# Single-residue edits to a nanobody against an Azospirillum baldaniorum gp18-domain protein

Target, the cyanophage baseplate Pam3 plug gp18 domain-containing protein of Azospirillum baldaniorum (possibly one domain of it): MAEFEIPTIPAAQRMTITLGGTIYQLAIDWNGAASCWVLDITDQGGLGLVQGVPLVTGVNLLEQVGYLLIGGARAEILVQSDNNPDLVPSYETLGSTGHLYFTTP

Starting nanobody (VHH): EVQLVESGGGQVETGGSLRLSCQASGSVSSILAVAWFRQRPGKEREFVATIHYIGDSTTYGSSVKGRFTISRDNAKSTVYLQMNSLKPEDTAVYYCYAKTRYGSSWGQGTQVTVSS

This is the structural model for those sequences.
Amino acid sequence: MAEFEIPTIPAAQRMTITLGGTIYQLAIDWNGAASCWVLDITDQGGLGLVQGVPLVTGVNLLEQVGYLLIGGARAEILVQSDNNPDLVPSYETLGSTGHLYFTTP
Amino acid sequence: EVQLVESGGGQVETGGSLRLSCQASGSVSSILAVAWFRQRPGKEREFVATIHYIGDSTTYGSSVKGRFTISRDNAKSTVYLQMNSLKPEDTAVYYCYAKTRYGSSWGQGTQVTVSS
């Protein structure tokens, strides 16, 4: 299993990132009504792989696209917080104590 | 660990320009993203701009988009914030922030004052 952190900051952000050897566009935004950060992932062709998925702990954020292979492998995106891995990142803690991880088998 | 030192703050007239610098030292190869935040008097800290080091992807706060530009110089381990068309509302302490593989770091801040 390989695991590395997708770098985040406590603000709305856009990044182009390589996951499993393939380039994706990530967008992270704050949903004030739901009081959570949300993730969008788009491939280079403009296909939305993940749209509006809350950055919450305890689940694979790629679960709804469970048949999708990233870089030819089954992968997960997980959210964890320092010292309390079940704590959902708040507006201020994303990037500092709240982390977004990409993992492959 | 990474240490951040901001510079380039000062006083400028409305419509003027300033360039802030955030110089990183220590484990600079661990830096993944750098951002600028600011805190206006009596207000909460707000996001200004960020650059993610992979792909040099940038994001701007709505109040500064089109006027501010974030950039970096890897050889100098420095991130810049070019601030043009400055307004009195831009008066604030500006903080540099770095996200690293091992955590995050804040600079001490630099004061920007825009006079009318």

The site centers on the target's N-terminal segment, where a loop from Pro7 to Ala12 connects strand residues Phe4 and Glu5 to a strand containing Gln13 through Ile17. Target Leu94, Gly95, Ser96 and His99 lie nearby. The starting nanobody meets this surface with all three complementarity-determining regions (CDRs) and with framework residues Phe37 and Phe47.

All structures and binding outcomes here are computational predictions, not measurements. Each mutant is compared with the parent, meaning the best design at that point. Residues are numbered sequentially along each chain, without an antibody numbering scheme.

## Gly55Gln

The Gly55Gln mutant ranks worse than the starting design. Gly55, in CDR2, has no consistent contact with the target, yet with glutamine there the complex cannot be modelled with confidence. No lost contact accounts for this. Glycine allows backbone angles that other residues disfavor, so it may help the loop take its shape. Gly55 stays.

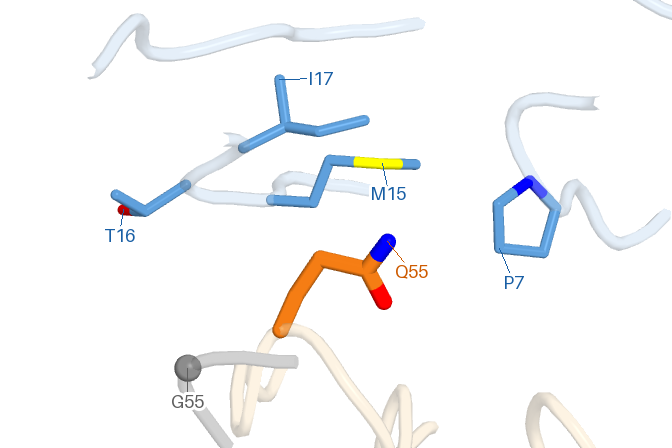
Gly55Gln near target Pro7, Met15, Thr16 and Ile17, with old side chains gray, new ones orange and target residues blue in all close-ups. The close-ups each come from a single predicted structure, whose polar contacts are dashed; only those that persist from model to model count as bonds in the text.

## Thr59Phe

Thr59Phe, also in CDR2, ranks better and becomes the parent. Threonine rests against target Gln13 and hydrogen-bonds to the backbone of target Arg14. Phenylalanine gives up that bond but packs against both residues. Elsewhere, binder Phe47 gains contact with target Ile9 and binder Ile54 with target Phe4 and Pro7, while binder His52 stops packing against Gln13. A flat ring can cover the aliphatic parts of long polar side chains, which, with the added nonpolar contacts, probably outweighs the lost bond.

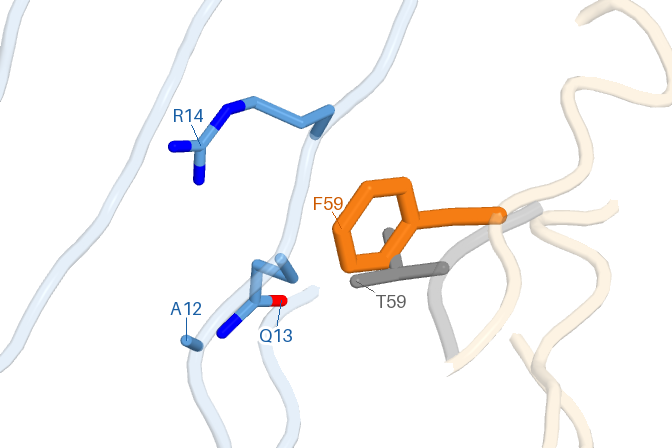
Thr59Phe beside target Ala12, Gln13 and Arg14.

## Ser104Val

With Ser104Val in CDR3, the design ranks better, and the edit is carried forward. Both serine and valine touch target Ser96, and no new partner appears. Valine may simply offer more nonpolar surface in a compact shape, or its preference for an extended backbone may steady the end of CDR3.

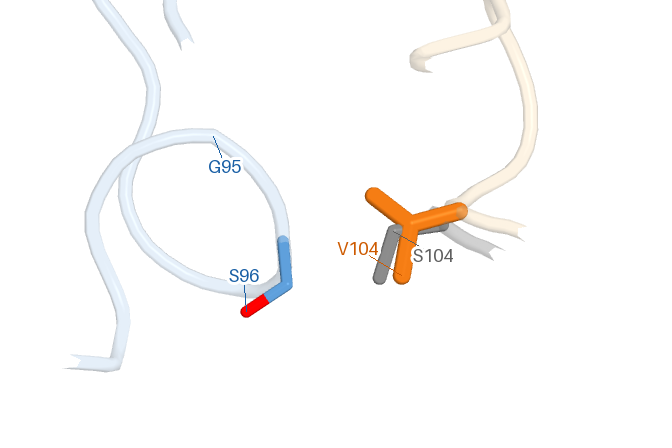
Ser104Val beside target Gly95 and Ser96.

## Tyr97Arg

Tyr97Arg ranks far worse than the parent. Tyr97, at the base of CDR3, lies against target Ile9 and Pro10, whereas the arginine mutant yields no reliable binding geometry. A flexible, charged side chain is probably a poor replacement for a ring on this nonpolar patch. The tyrosine is retained.

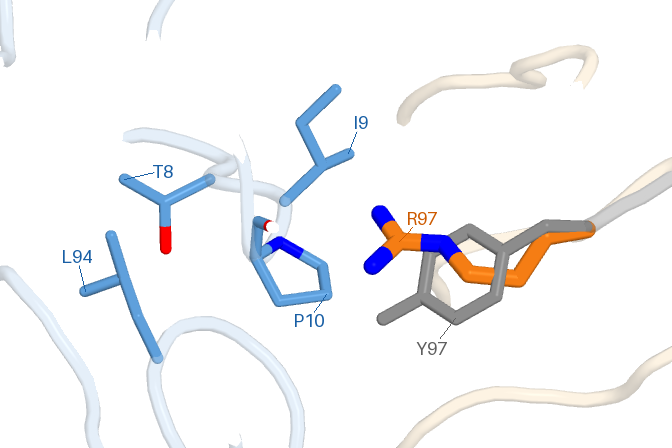
Tyr97Arg laid onto the parent's pose, with target Thr8, Ile9, Pro10 and Leu94.

## Val104Gln

Changing Val104 to glutamine gives a mutant that ranks far worse. Valine packs against target Ser96, but with glutamine the nanobody is no longer confidently placed. Since both serine and valine are accommodated, length is a likelier problem than polarity alone. The parent keeps Val104.

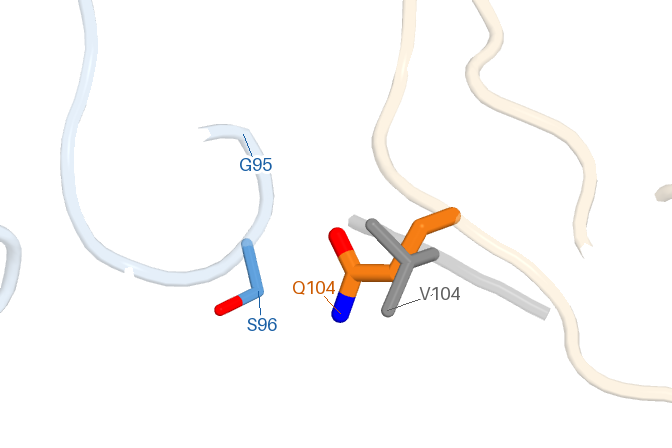
Val104Gln beside target Gly95 and Ser96.

## Lys99Leu

The CDR3 edit Lys99Leu ranks far worse and is dropped. Binder Lys99 forms a salt bridge with target Glu5, hydrogen-bonds to the backbone of target Gly95, and packs against target Pro7 and Gly95. The leucine mutant has no dependable predicted arrangement. Leucine is shorter and can supply neither the charge nor the hydrogen bond, which suggests that nonpolar bulk is insufficient here.

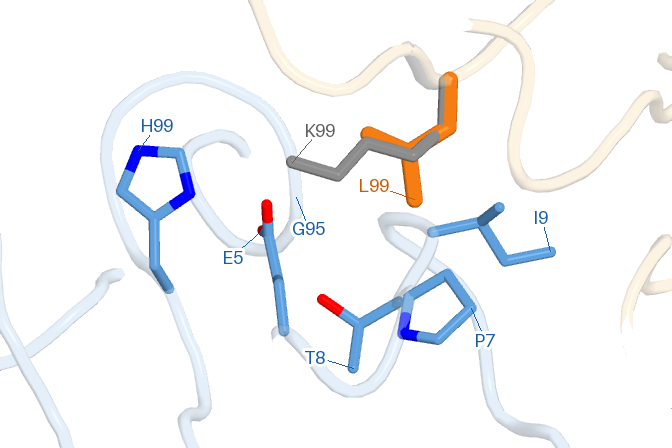
Lys99Leu laid onto the parent's pose, with target Glu5, Pro7, Thr8, Ile9, Gly95 and His99.

## Tyr97Trp

Tyr97Trp ranks worse, so the parent is unchanged. Tryptophan covers target Ile9 and Pro10 just as tyrosine does, and the contacts do not explain the difference. The penalty is milder than with arginine, consistent with a position that prefers an aromatic residue but fits a single ring better than the larger indole.

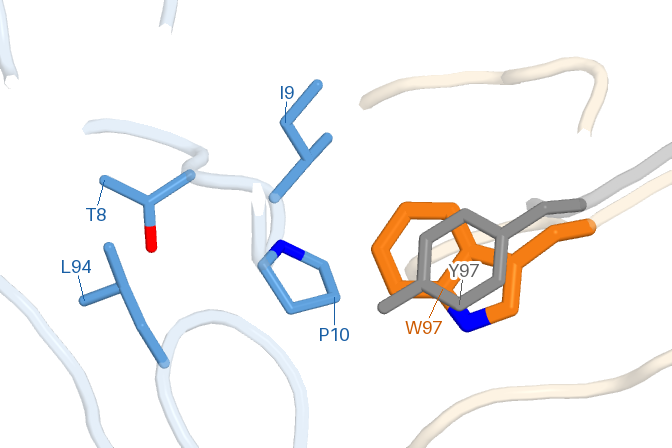
Tyr97Trp beside target Thr8, Ile9, Pro10 and Leu94.

## His52Tyr

The mutant carrying His52Tyr in CDR2 ranks far better and takes over as the parent. Histidine packs against target Pro7 and Met15 and hydrogen-bonds to target Gln13 and the Pro7 backbone. Tyrosine preserves the packing and the Gln13 bond but loses the backbone bond. Contacts of binder Ser57 with target Met15 and of binder Phe59 with target Ala12 also disappear. With no partner gained, the improvement is not evident from the contacts. The larger, less polar ring may fill the space by Pro7 and Met15 more completely.

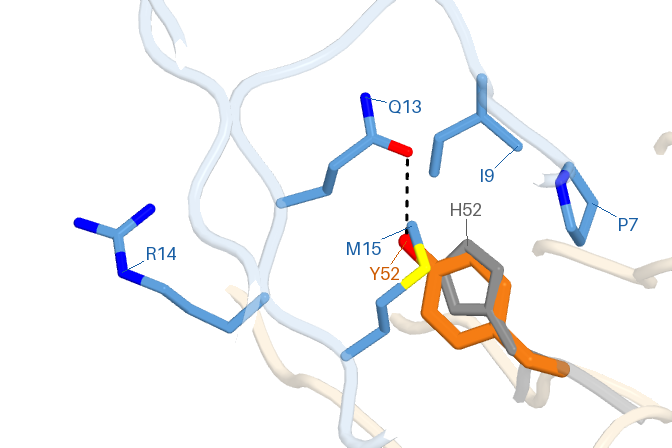
His52Tyr among target Pro7, Ile9, Gln13, Arg14 and Met15.

## Tyr52Arg

Tyr52Arg ranks far worse than the new parent and is discarded. Arginine keeps the Gln13 hydrogen bond and the Met15 contact, and restores the bond to the Pro7 backbone, but no longer packs against that proline. The nanobody shifts on the target, separating binder Phe37, Ile54 and Ser57 from target Ala11, Pro7 and Thr16, respectively. Hydrogen bonding apparently cannot make up for a ring seated on Pro7.

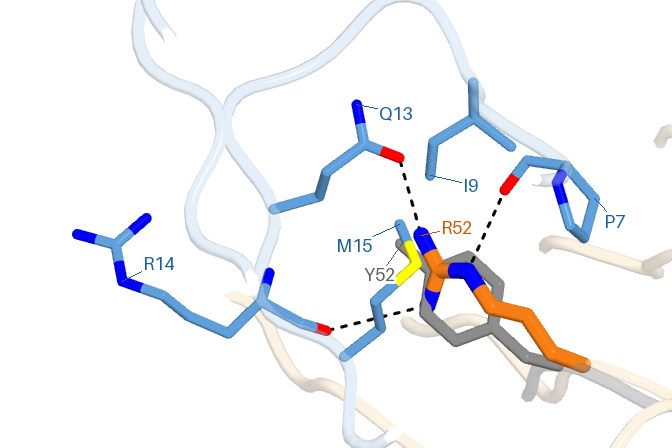
Tyr52Arg among target Pro7, Ile9, Gln13, Arg14 and Met15.

## Leu32Arg

In CDR1, Leu32Arg ranks far worse. Leucine and arginine both contact target Pro7, so the partners alone do not reveal the cause. Target Glu5 is nearby, but arginine forms no salt bridge with it. An uncompensated charge beside the nonpolar proline ring is one plausible cost. Leu32 remains.

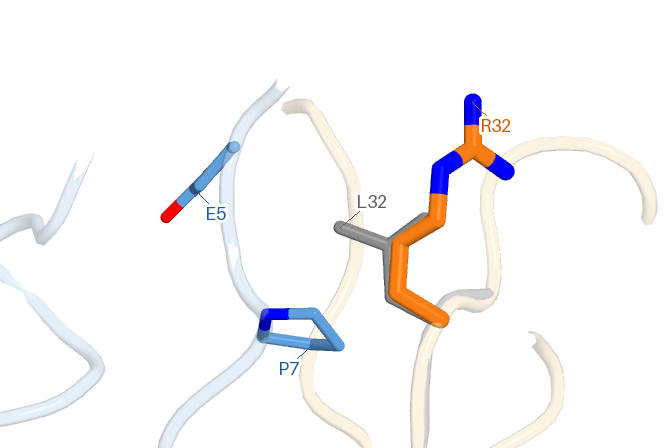
Leu32Arg beside target Glu5 and Pro7.

## Ser57Lys

A lysine in place of Ser57 ranks far worse, and the serine is kept. This CDR2 residue touches target Thr16 and hydrogen-bonds to its backbone, while the lysine mutant cannot be positioned with confidence. A short hydroxyl side chain suits a close approach to a strand, where a long, charged one would likely be crowded.

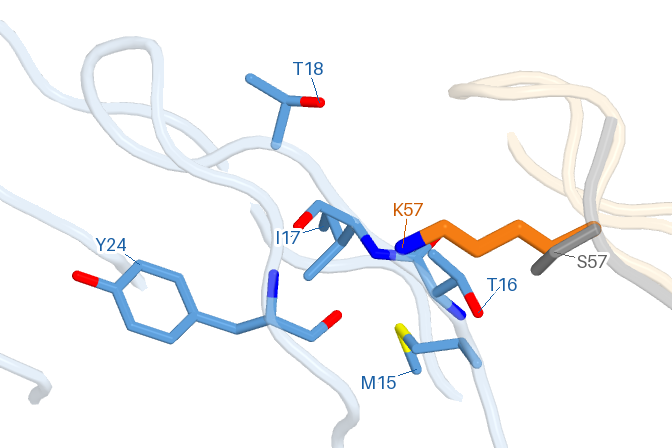
Ser57Lys laid onto the parent's pose, with target Met15, Thr16, Ile17, Thr18 and Tyr24.

## Phe59Ile

Phe59Ile ranks far worse, leaving phenylalanine in the parent. Isoleucine still packs against target Gln13 and Arg14. However, binder Phe37 loses target Ala11, and binder Ser57 trades its packing against target Thr16 for Met15. Hydrophobicity alone seems inadequate, and a branched side chain may seat the nanobody differently from a flat ring.

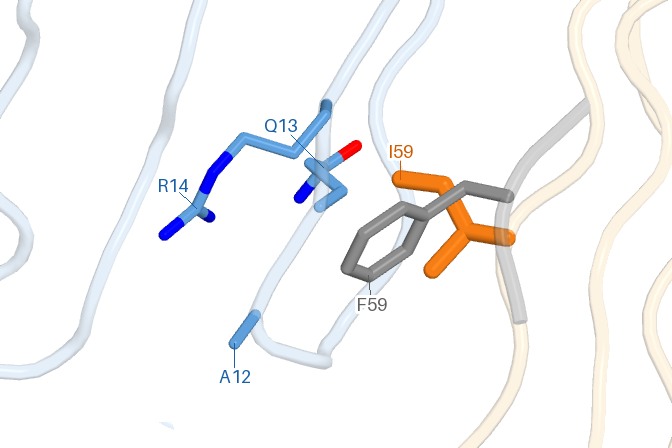
Phe59Ile beside target Ala12, Gln13 and Arg14.

## Lys99Arg

The Lys99Arg mutant ranks far worse and is not adopted. Like lysine, arginine pairs with target Glu5, packs against target Gly95, and hydrogen-bonds to the Gly95 backbone and target His99. It adds packing and a backbone hydrogen bond at target Ser96, and binder Tyr97 gains a bond to the Gly95 backbone. The contact with target Pro7 is lost, however. Taken with the leucine result, this suggests that the position needs both lysine's charge and its slender shape. Additional hydrogen bonds do not guarantee stronger predicted binding.

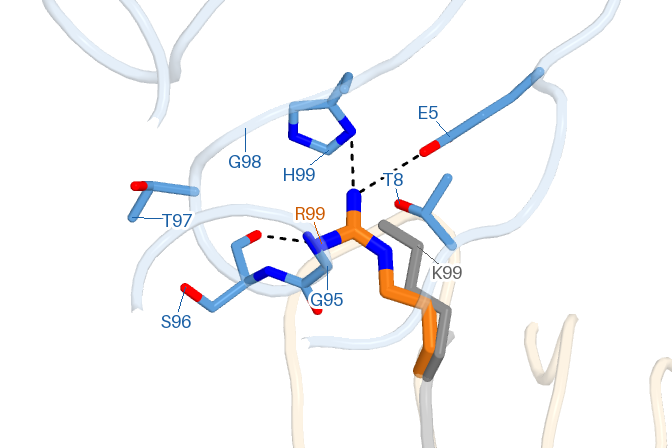
Lys99Arg among target Glu5, Thr8, Gly95, Ser96, Thr97, Gly98 and His99.

## Ala35Gly

Ala35Gly, at the end of CDR1, ranks far worse. Alanine only grazes target Ile9, yet removing its methyl group leaves the complex without a trustworthy model. So slight a contact hardly explains so large an effect. Glycine may loosen the nanobody's strand or leave a cavity beneath neighboring interface residues. Ala35 is preserved.

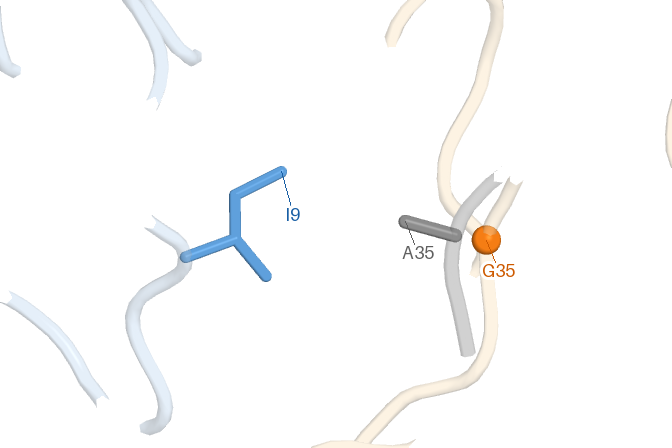
Ala35Gly laid onto the parent's pose, with target Ile9.

## Tyr52Gln

With Tyr52Gln, the design ranks far worse, and tyrosine stays. Glutamine makes only marginal contact with target Pro7 and Met15 and lacks the hydrogen bond to target Gln13. Binder Ile54 also loses Pro7, and binder Ser57 stops packing against target Thr16. As with arginine, the loss of the ring seems to unsettle neighboring CDR2 contacts.

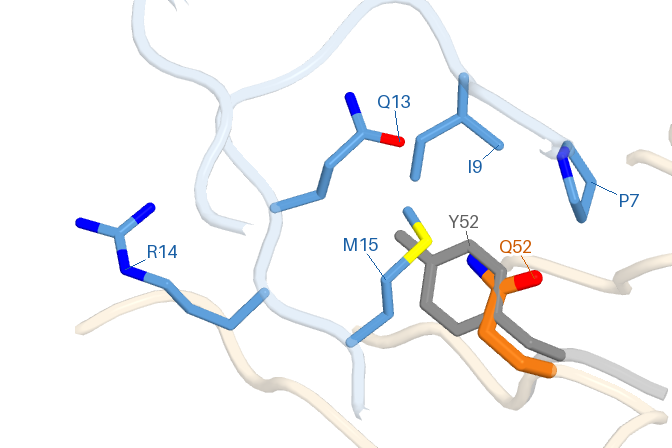
Tyr52Gln among target Pro7, Ile9, Gln13, Arg14 and Met15.

## Phe59Val

Phe59Val ranks far worse and is set aside. Valine maintains contact with target Gln13 and Arg14, but binder Phe37 and Ser57 no longer pack against target Ala11 and Thr16, the same losses seen with isoleucine. Threonine, isoleucine and valine all branch at the beta carbon and all trail phenylalanine, suggesting that the broad aromatic face is what counts.

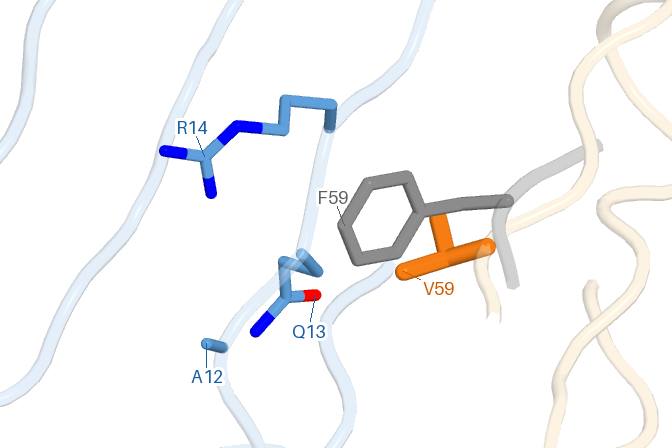
Phe59Val beside target Ala12, Gln13 and Arg14.

## Final design

The best design is His52Tyr/Thr59Phe/Ser104Val. It ranks far better than the starting nanobody, and its interface is predicted with confidence.

Final sequence: EVQLVESGGGQVETGGSLRLSCQASGSVSSILAVAWFRQRPGKEREFVATIYYIGDSTFYGSSVKGRFTISRDNAKSTVYLQMNSLKPEDTAVYYCYAKTRYGVSWGQGTQVTVSS

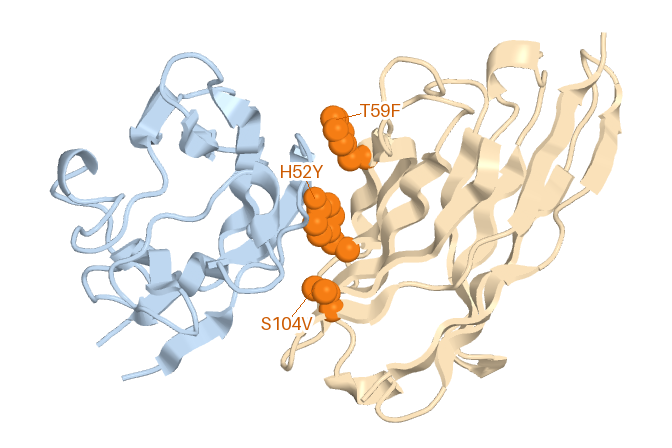
The whole final complex, with the target pale blue, the binder pale orange and the side chains that differ from the start as orange spheres.

## What the target wants from a binder

The predictions favor nonpolar cover for the target's proline-containing loop. Binder Leu32, Tyr52, Ile54 and Lys99 surround target Pro7, with Ile54 also reaching target Phe4 and Ile17. Binder Phe37, Phe47, Thr50 and Tyr97 together cover target Ile9, Pro10 and Ala11. The roles of Phe37, Phe47, Thr50 and Ile54 rest on modelled contacts alone, as none is edited.

Among the side chains tried, single aromatic rings do best at three binder positions: tyrosine at 52 for target Pro7, Gln13 and Met15, phenylalanine at 59 for target Gln13 and Arg14, and tyrosine at 97 for target Ile9 and Pro10. Position 99 favors lysine, which links target Glu5, Gly95 and His99 while still touching Pro7. Compact residues are preferred at 57, where serine bonds to the target Thr16 backbone, and at 104, where valine meets target Ser96. Binder Ala35 and Gly55 are best kept despite little direct contact.

The predictions disfavor long polar or charged replacements at binder positions 32, 52, 55, 57, 97 and 104, beta-branched residues at 59, tryptophan at 97, glycine at 35, and leucine or arginine at 99. Overall, a close fit around the loop and the adjoining strand appears to matter more to predicted binding than extra hydrogen bonds.